The target is a recombinase family protein from Eubacteriales, possibly a single domain of it. The site combines an exposed β-strand, the helical surface beside it and the C-terminal tail that follows the strand.

Target sequence: MHQEPKAWIYCRIDAPEDVQGMLKVQRKQLMDYAEQMGFQLKGSSTDLAAGNSDVLPGWEYFLKTAPLQQVEVLLVHNLSQIHRDTCQALRILEQLQKMGIAVYSPLEGKLKFGFQRIIGRMEGIQ

Starting design, an 88-residue minibinder: EEEEEIIEVNIDPENLEEVAEEFVDEEVKEYFKMILEFVKETRDKNGNIKKGKLRFIRRGNGSYEFILYFQVDPDTLYAPRLIIERVR

Modelled complex:
């Protein structure tokens, strides 16, 4: 059985209000990208986040819903939409990959991040 | 068939900005800056940035990869890796 990859759209801005309509623009761009890539949209969620807020209901809704809808792809505008802190964004990217969720951005392509332990010494790296 | 451009640099606190200037592509520079921030947050118990090696690979299809290597004990390397795969 061949199926289009199941995708989720997530948008976030670092503001208490979306006075400039940025979430609508980001959502449209990601919807167009999903159509171009042949992804089956299963849902979307958004967040308004100021600073380093730990309360991201749209992100939490995505995390709870993704396994139930068998989501395989997360669409974001760029990596910073996942988290404002670069290190945390990369760690989240790794966590999503372990969940079987690939991350795509229309600006950046498919993003992967991970860690390896390599047996060897620095001098042996070619 | 596949073309690769490989750049390797040693990482220490004093050369991070100079390494960024080796990348002329602004998109690559932005990803390099993200990796540099990760490097700056990777500290030993004394608060010093660990010395290591960065390998940048640009492939013919437009994909690229950043690999950091840190020696964590005499026979083991820890290697964070960021891959950006170009799609259609």
């Amino acid at each position: 059985m061949h199926q289009e990859p199941k995708a989720w759209i997530y948008c976030r801005i670092d503001a208490p209000e979306d006075v400039q309509g940025m979430l609508k623009v980001q959502r449209k761009q990601l919807m167009d990208y999903a159509e171009q890539m042949g992804f089956q949209l299963k849902g979307s969620s958004t967040d308004l986040a100021a600073g380093n807020s730990d309360v991201l209901p749209g992100w939490e809704y995505f995390l709870k819903t993704a396994p139930l809808q068998q989501v395989e792809v997360l669409l974001v505008h760029n990596l910073s939409q996942i988290h404002r802190d670069t290190c945390q964004a990369l760690r989240i990217l790794e966590q999503l990959q372990k969940m079987g969720i690939a991350v795509y951005s229309p600006l950046e392509g498919k993003l992967k991040f991970g860690f390896q332990r390599i047996i060897g010494r620095m001098e042996g790296i070619q | 068939e596949e073309e690769e451009e490989i750049i390797e640099v040693n990482i220490d606190p004093e050369n991070l900005e100079e390494v960024a200037e080796e990348f002329v592509d602004e998109e690559v520079k932005e990803y390099f800056k993200m990796i540099l921030e990760f490097v700056k947050e990777t500290r030993d118990k004394n608060g010093n940035i660990k010395k290591g090696k960065l390998r940048f690979i640009r492939r013919g299809n437009g994909s690229y990869e950043f690999i950091l290597y840190f020696q964590v004990d005499p026979d083991t390397l820890y290697a964070p890796r960021l891959i950006i795969e170009r799609v259609r």

All the structures here are computed, so every effect on binding is a prediction rather than a measurement.

In the starting model, the binder's fourth strand, T76 to E85, pairs with the target's backbone from G120 back to K110. The binder's second helix lies against target L79, T86, C87 and L90, while its second and third strands meet the tail. Each candidate is compared with the best design so far, which I call the parent sequence.

## Candidate 1: Y78V

Y78V in the binder is predicted to strengthen binding. Tyrosine and valine both rest against target F115 from the fourth strand, so the contacts do not explain the gain. Valine's preference for β-strands may help in this setting. The swap enters the parent sequence.

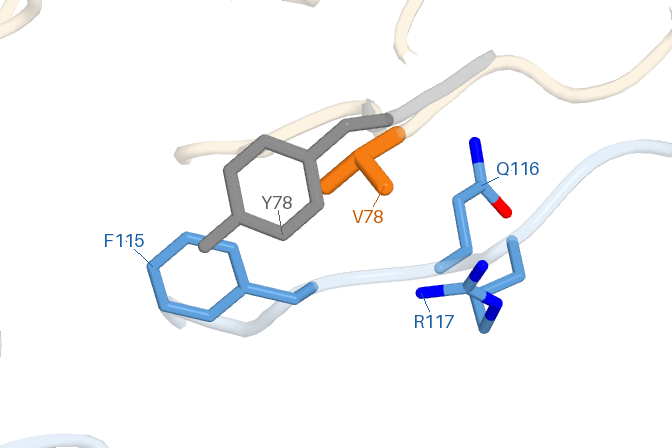
Y78V beside target F115, Q116 and R117, with the old side chain gray, the new one orange and target residues blue, as in all the close-ups. Dashes in these pictures mark polar contacts in a single prediction; the discussion ignores those that don't recur across predictions.

## Candidate 2: E37D, R55K, L77F, R88L

With E37D, R55K, L77F and R88L present, the binder's predicted hold loosens sharply, and the model cannot place it reliably. In the parent sequence, E37 hydrogen-bonds to target T86, R55 to the backbone of target Q126, and L77 nestles among target I118, G120, R121, M122 and I125. Binder R88 has no lasting contact. Phenylalanine may crowd position 77, but no swap is isolated. None is kept.

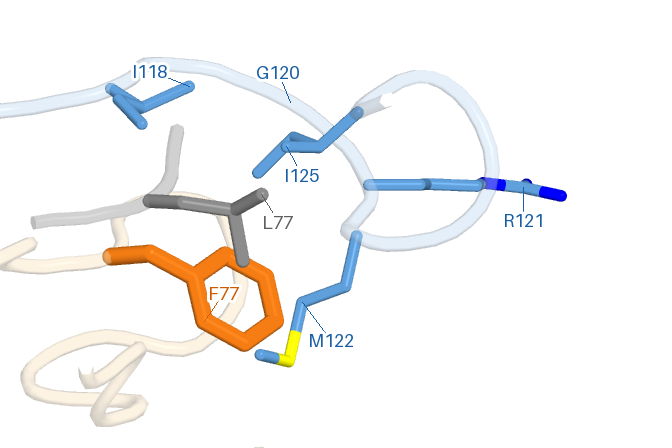
L77F among target I118, G120, R121, M122 and I125.

## Candidate 3: L82H

For the L82H variant, the interface is predicted to bind far worse, with no dependable docking. Binder L82 sits on the fourth strand against target F113. A polar imidazole is probably a poor substitute for leucine next to that hydrophobic ring. Leucine stays.

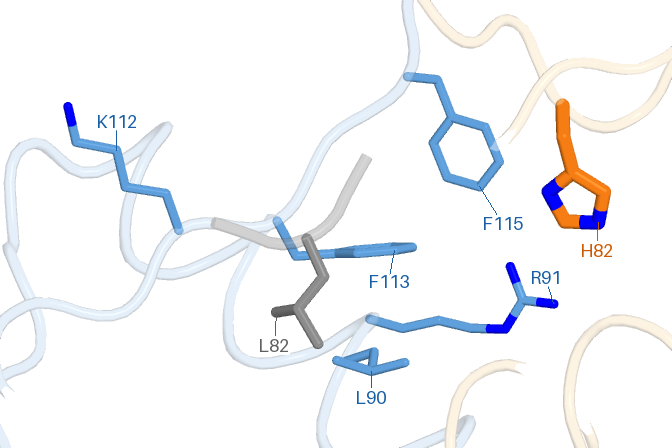
L82H, laid onto the earlier design's pose, near target L90, F113 and F115.

## Candidate 4: L77Q

L77Q in the binder greatly weakens predicted binding and leaves its placement uncertain. Glutamine is close to leucine in size, but would bring an amide between target I118, M122 and I125. I infer that this patch needs a nonpolar partner. The swap is dropped.

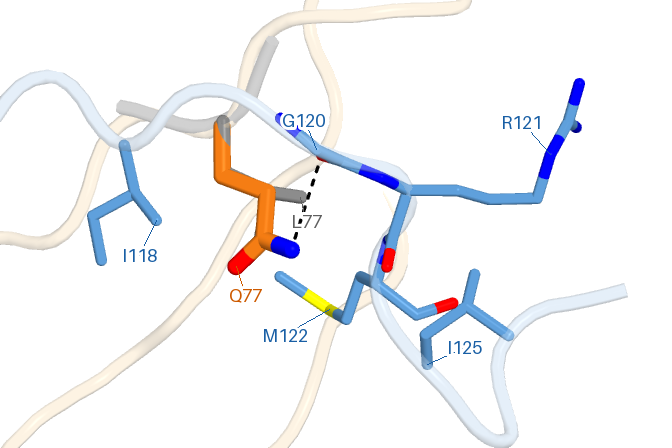
L77Q with target I118, G120, R121, M122 and I125.

## Candidate 5: L77G

Once L77G is present, the modeled hold loosens drastically, again without a settled complex. Glycine could in principle keep leucine's backbone hydrogen bond to target I118, but it offers the tail no side chain to fold against and makes the strand more flexible. The parent sequence keeps leucine.

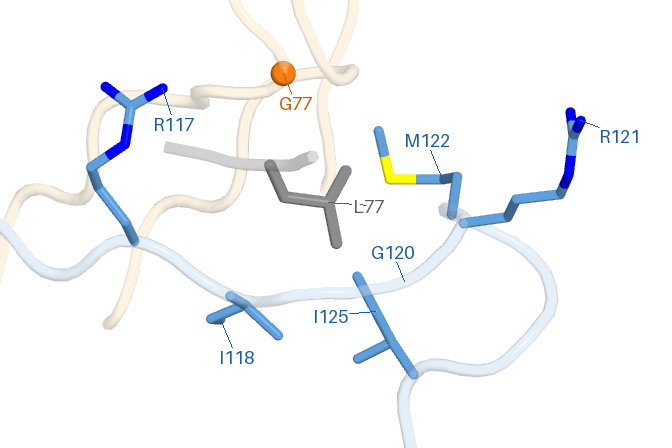
L77G, laid onto the earlier design's pose, near target I118, M122 and I125.

## Candidate 6: E30R, Q71E, D75E

The E30R, Q71E, D75E variant is predicted to bind much worse, and its position is unresolved. Binder E30 has no stable partner, Q71 hydrogen-bonds to the backbone of target G120 and M122, and D75 pairs with the target G120 backbone and forms a salt bridge to R121. Losing the hydrogen-donating amide of Q71 is a plausible cause, though it is not tested alone. All are discarded.

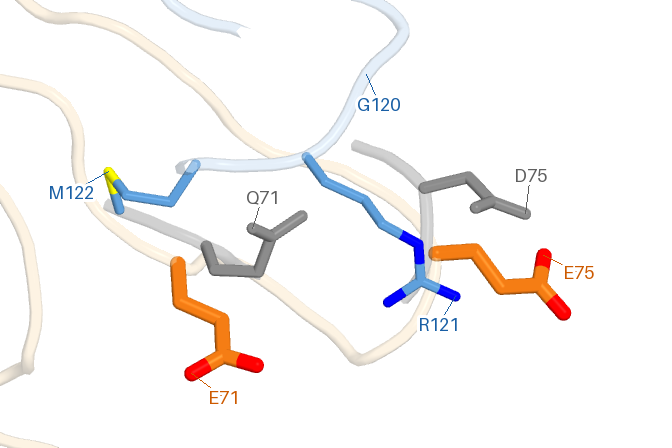
D75E and Q71E, laid onto the earlier design's pose, beside target G120, R121 and M122.

## Candidate 7: E37D, F70L, D75E, R86Y

E37D, F70L, D75E and R86Y together leave predicted binding about as it is. Binder E75 preserves both interactions of the aspartate, and position 70 still only grazes target M122. The shorter D37 gives up the hydrogen bond to target T86, and Y86 loses arginine's bonds to the backbone of target L107 and E108. Perhaps in compensation, binder K51 reaches target M122 and E123. E37D and D75E thus look less likely to explain the earlier collapses. The parent sequence stands.

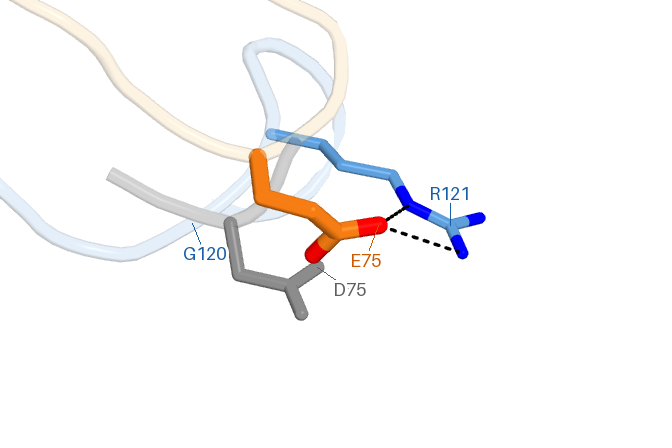
D75E next to target G120 and R121.

## Candidate 8: E37M, D73S, L77D

With E37M, D73S and L77D in place, the hold is expected to loosen severely, and no reliable complex emerges. Methionine cannot reproduce the hydrogen bond from binder E37 to target T86, while binder D73 only brushes target R117. I suspect L77D most, since it puts a charge where even glutamine is rejected. Nothing carries forward.

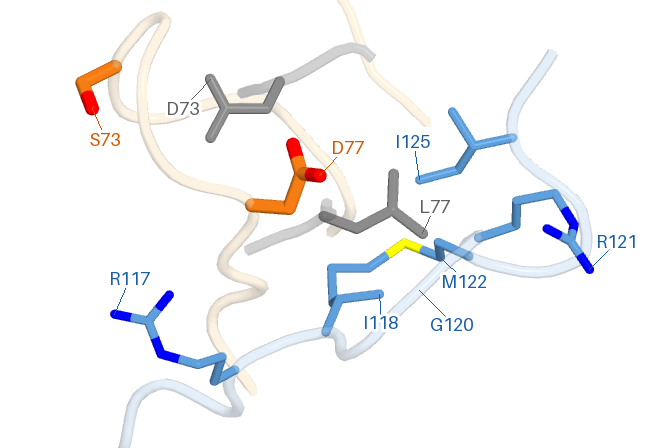
L77D and D73S near target R117, I118, M122 and I125.

## Candidate 9: F70Q, Q71F, P80F, R81F

For the F70Q, Q71F, P80F, R81F variant, the computed interface binds far worse and has no well-defined arrangement. Binder F70 scarcely meets the target, but Q71 bonds to the tail, P80 lies against target F113 and F115, and R81 pairs with the backbone of target G114. Lost polar bonding and added bulk could both contribute. The set is dropped.

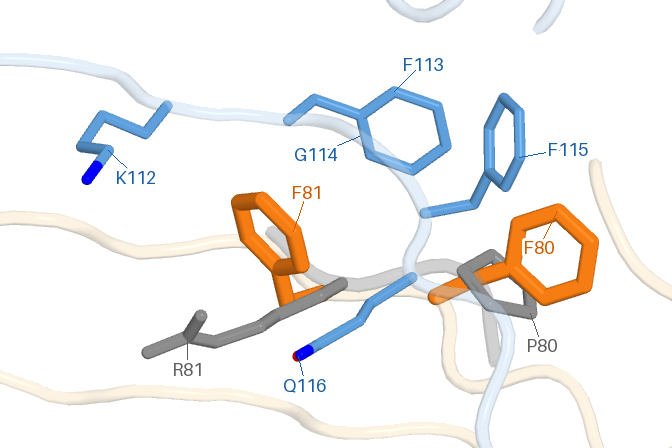
R81F and P80F along target K112 to Q116.

## Candidate 10: M34G, F38Y, L77I

M34G, F38Y and L77I in the binder strengthen predicted binding. On the second helix, glycine gives up methionine's packing against target L79 and T86. Binder Y38 leaves target C87 and L90 but stays against R91, F113 and F115, and gains a hydrogen bond to E94, presumably through its hydroxyl. Binder I77 keeps the backbone bond to target I118 and the nonpolar contact with the tail.

The helix seems to resettle, as binder E37 trades target T86 for C87 and binder E41 no longer sits close to the like-charged target D85. The new bond and the eased repulsion may both help, but credit belongs to the set, which joins the parent sequence.

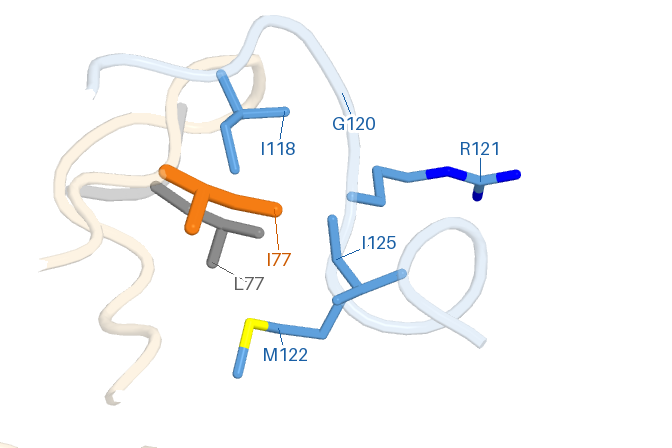
L77I among target I118, G120, R121, M122 and I125.

## Candidate 11: I35F, A79V, R81Q, R86K

When I35F, A79V, R81Q and R86K are present, the predicted hold loosens. On the binder's helix, F35 keeps target F113 but loses isoleucine's contact with L90. Binder V79 adds packing on target Q116 and I118, Q81 retains the backbone bond to G114, and K86 gains one to L107. Elsewhere, binder Y69 slips off target I118 and binder P80 off F113. Poorer hydrophobic fit may outweigh the gains. None is kept.

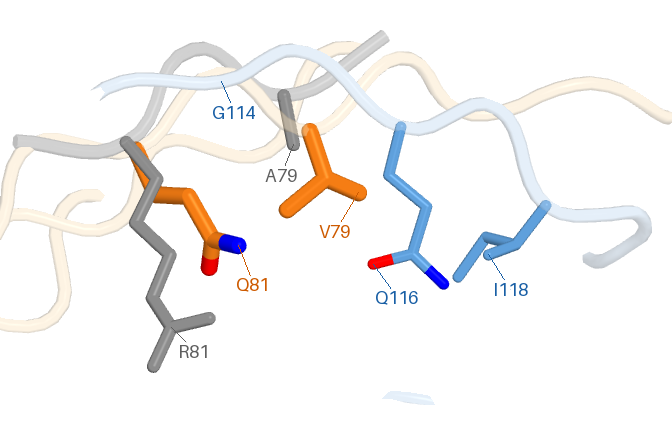
A79V and R81Q facing target G114, Q116 and I118.

## Candidate 12: R81L

The R81L variant is predicted to bind far worse. Yet the backbone bond to target G114 survives, and binder R86 even gains contact with target E108, so the contacts do not account for the loss. Arginine may matter for overall charge or for the binder's own fold. It stays.

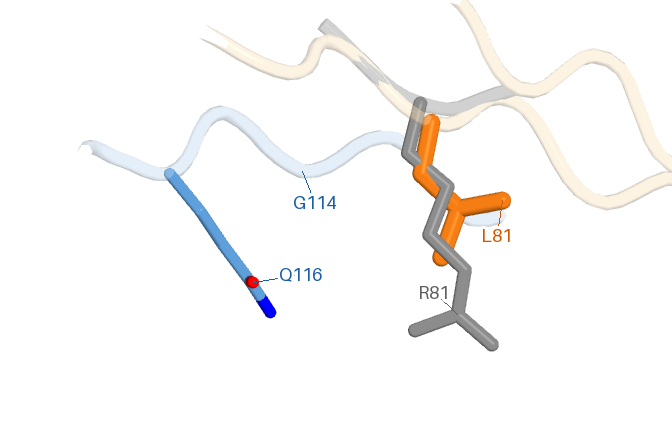
R81L opposite target G114 and Q116.

## Candidate 13: Y31F

Y31F in the binder leaves modeled binding essentially unchanged. Removing the hydroxyl from this helix residue costs a hydrogen bond to target E108, while the ring keeps target L79 and picks up T86 and L111. Packing apparently makes up for the polar bond. The parent sequence retains tyrosine.

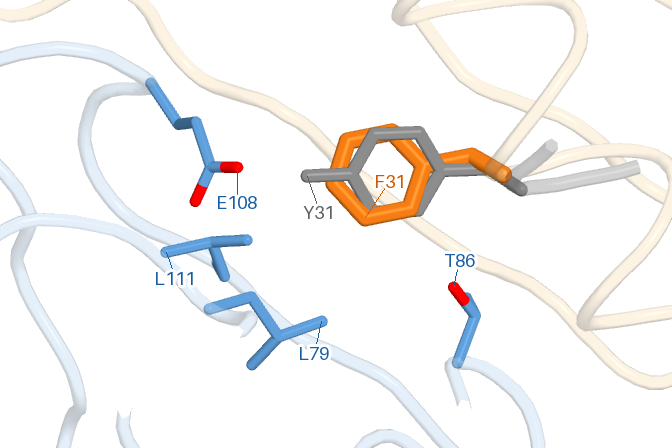
Y31F among target L79, T86, E108 and L111.

## Candidate 14: E8K, I35Y, I83V

Given E8K, I35Y and I83V, the binder's hold is predicted to loosen. Binder K8, on the first strand, gains a bond to the backbone of target Q126, and V83 keeps its backbone pairing with target K112 while adding packing there. Binder Y35, like phenylalanine before it, touches target F113 but loses L90. That recurrence suggests isoleucine fits better, although neither aromatic is tried alone. The swaps are discarded.

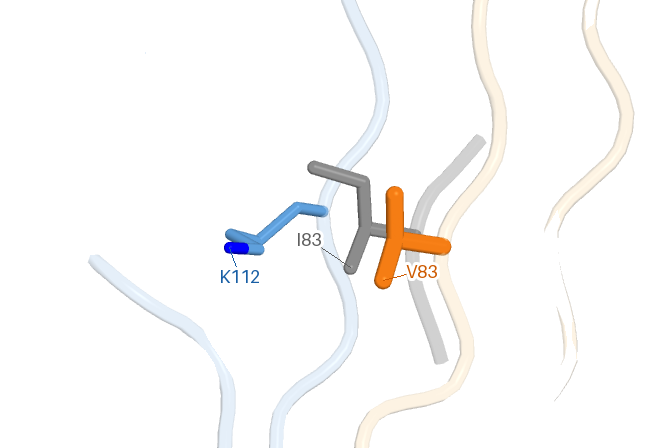
I83V beside target K112.

## Candidate 15: A79E

For the A79E variant, the interface is predicted to bind better. Binder position 79 keeps its backbone bond to target Q116, and the longer side chain now lies against I118, though binder Y69 and V87 lose contact with target I118 and Y104, respectively. Glutamate may suit this spot by covering I118 with its methylenes while leaving its charge exposed. Valine also reached I118, in a set that fared worse, so that contact is no guarantee. A79E enters the parent sequence.

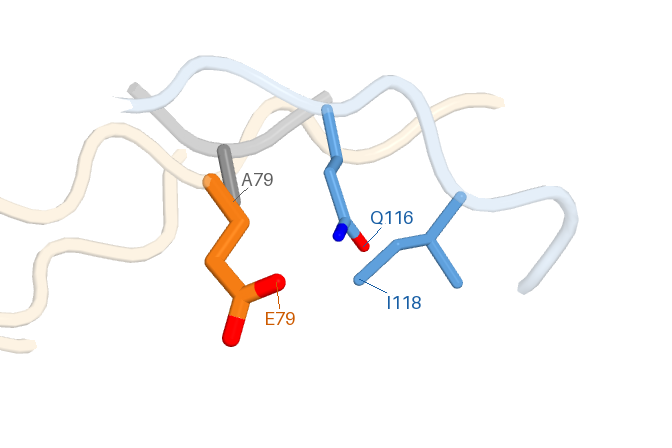
A79E alongside target Q116 and I118.

## Candidate 16: E30L, E41L, Y69P, L82E

E30L, E41L, Y69P and L82E in the binder sharply weaken predicted binding, leaving no trustworthy placement. Binder E30 is peripheral, but E41 now bonds to target Q88 and R91, which leucine cannot do. Proline probably disrupts the third strand, where Y69 covers target M122 and I125, and L82E puts a charge against target L90 and F113. Any of these could be responsible, and none is kept.

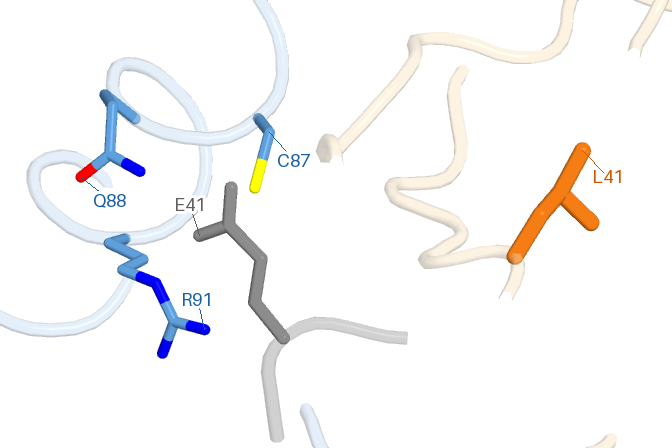
E41L, laid onto the earlier design's pose, near target C87, Q88 and R91.

## Candidate 17: P74E

With P74E present, the predicted hold stays about the same. In this binder loop, proline only skims target G120 and R121, whereas glutamate makes a backbone hydrogen bond and a salt bridge to R121. An exposed ion pair may be worth little, and binder K53 loses its bond to the target I125 backbone. The parent sequence is unchanged.

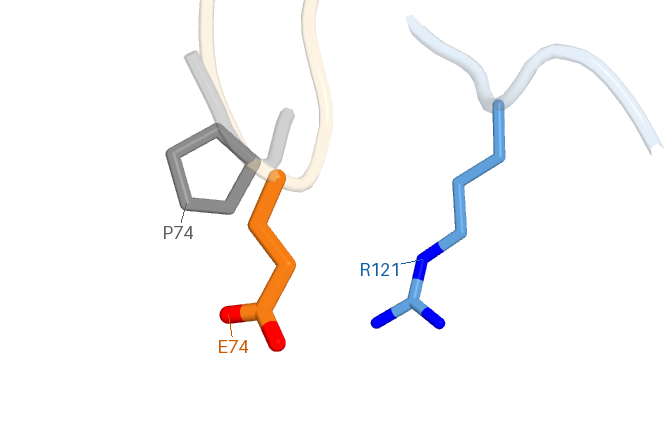
P74E beside target R121.

## Candidate 18: E30K, P74E, V78Y, P80A

The E30K, P74E, V78Y, P80A variant is predicted to bind better. Binder K30 only grazes target S80 and T86, and E74 bonds to R121 without the salt bridge. The restored Y78 spans target F115 and R117, while A80 keeps F113 and releases F115. Replacing proline may let the binder's strand adopt a more regular shape, and might explain why tyrosine is acceptable where valine was earlier preferred. Only P74E has been tried alone, with little effect, so the source of the gain is open. The whole set is adopted.

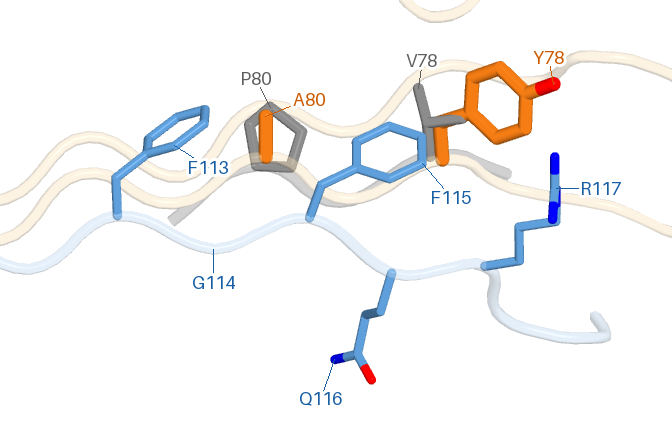
V78Y and P80A along target F113 to R117.

## Candidate 19: Y31M, E79T, R81E, E85K

Y31M, E79T, R81E and E85K in the binder weaken predicted binding. Binder M31 keeps target L79 but loses E108, and T79 keeps target I118 but loses glutamate's side-chain contacts with Q116. Binder K85 forfeits the salt bridge to target K112, and E81 removes an arginine that already seemed important. Backbone pairing survives at all the swapped strand positions, so side chains probably account for the decline. The parent sequence stands.

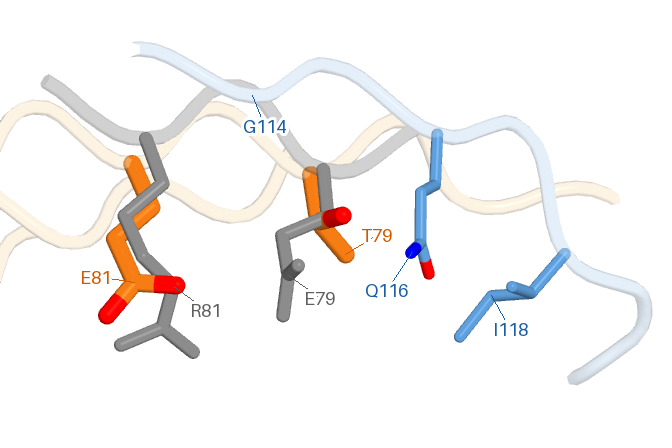
E79T and R81E facing target G114, Q116 and I118.

## What the target wants

Candidate 18 is the best design, with a confidently modeled interface and far better predicted binding than the start. It carries E30K, M34G, F38Y, P74E, L77I, A79E and P80A, with position 78 back at tyrosine.

Final sequence: EEEEEIIEVNIDPENLEEVAEEFVDEEVKKYFKGILEYVKETRDKNGNIKKGKLRFIRRGNGSYEFILYFQVDEDTIYEARLIIERVR

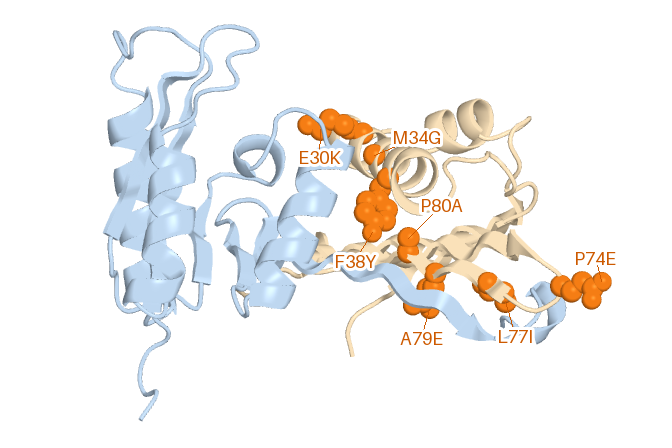
The final complex, with the target pale blue, the binder pale orange and side chains that differ from the start as orange spheres.

The predictions favor a binder strand that pairs with target K110 to G120, using the backbone of binder positions 75, 77, 79, 81, 83 and 85. Along it they favor leucine or isoleucine at 77 for target M122 and I125, leucine at 82 for target L90 and F113, glutamate at 79 for target Q116 and I118, and arginine at 81, for reasons the contacts leave unclear.

Around that strand, with less direct evidence, they favor binder I35 against target L90 and F113, Y38 reaching target E94, an aromatic ring at 31 near target L79, E85 opposite target K112, and Y69 and Q71 holding the tail. They argue against polar residues at binder 77 and 82, glycine at 77, leucine at 81 and, more tentatively, aromatics at 35. An extra salt bridge at the rim brings no clear predicted gain by itself.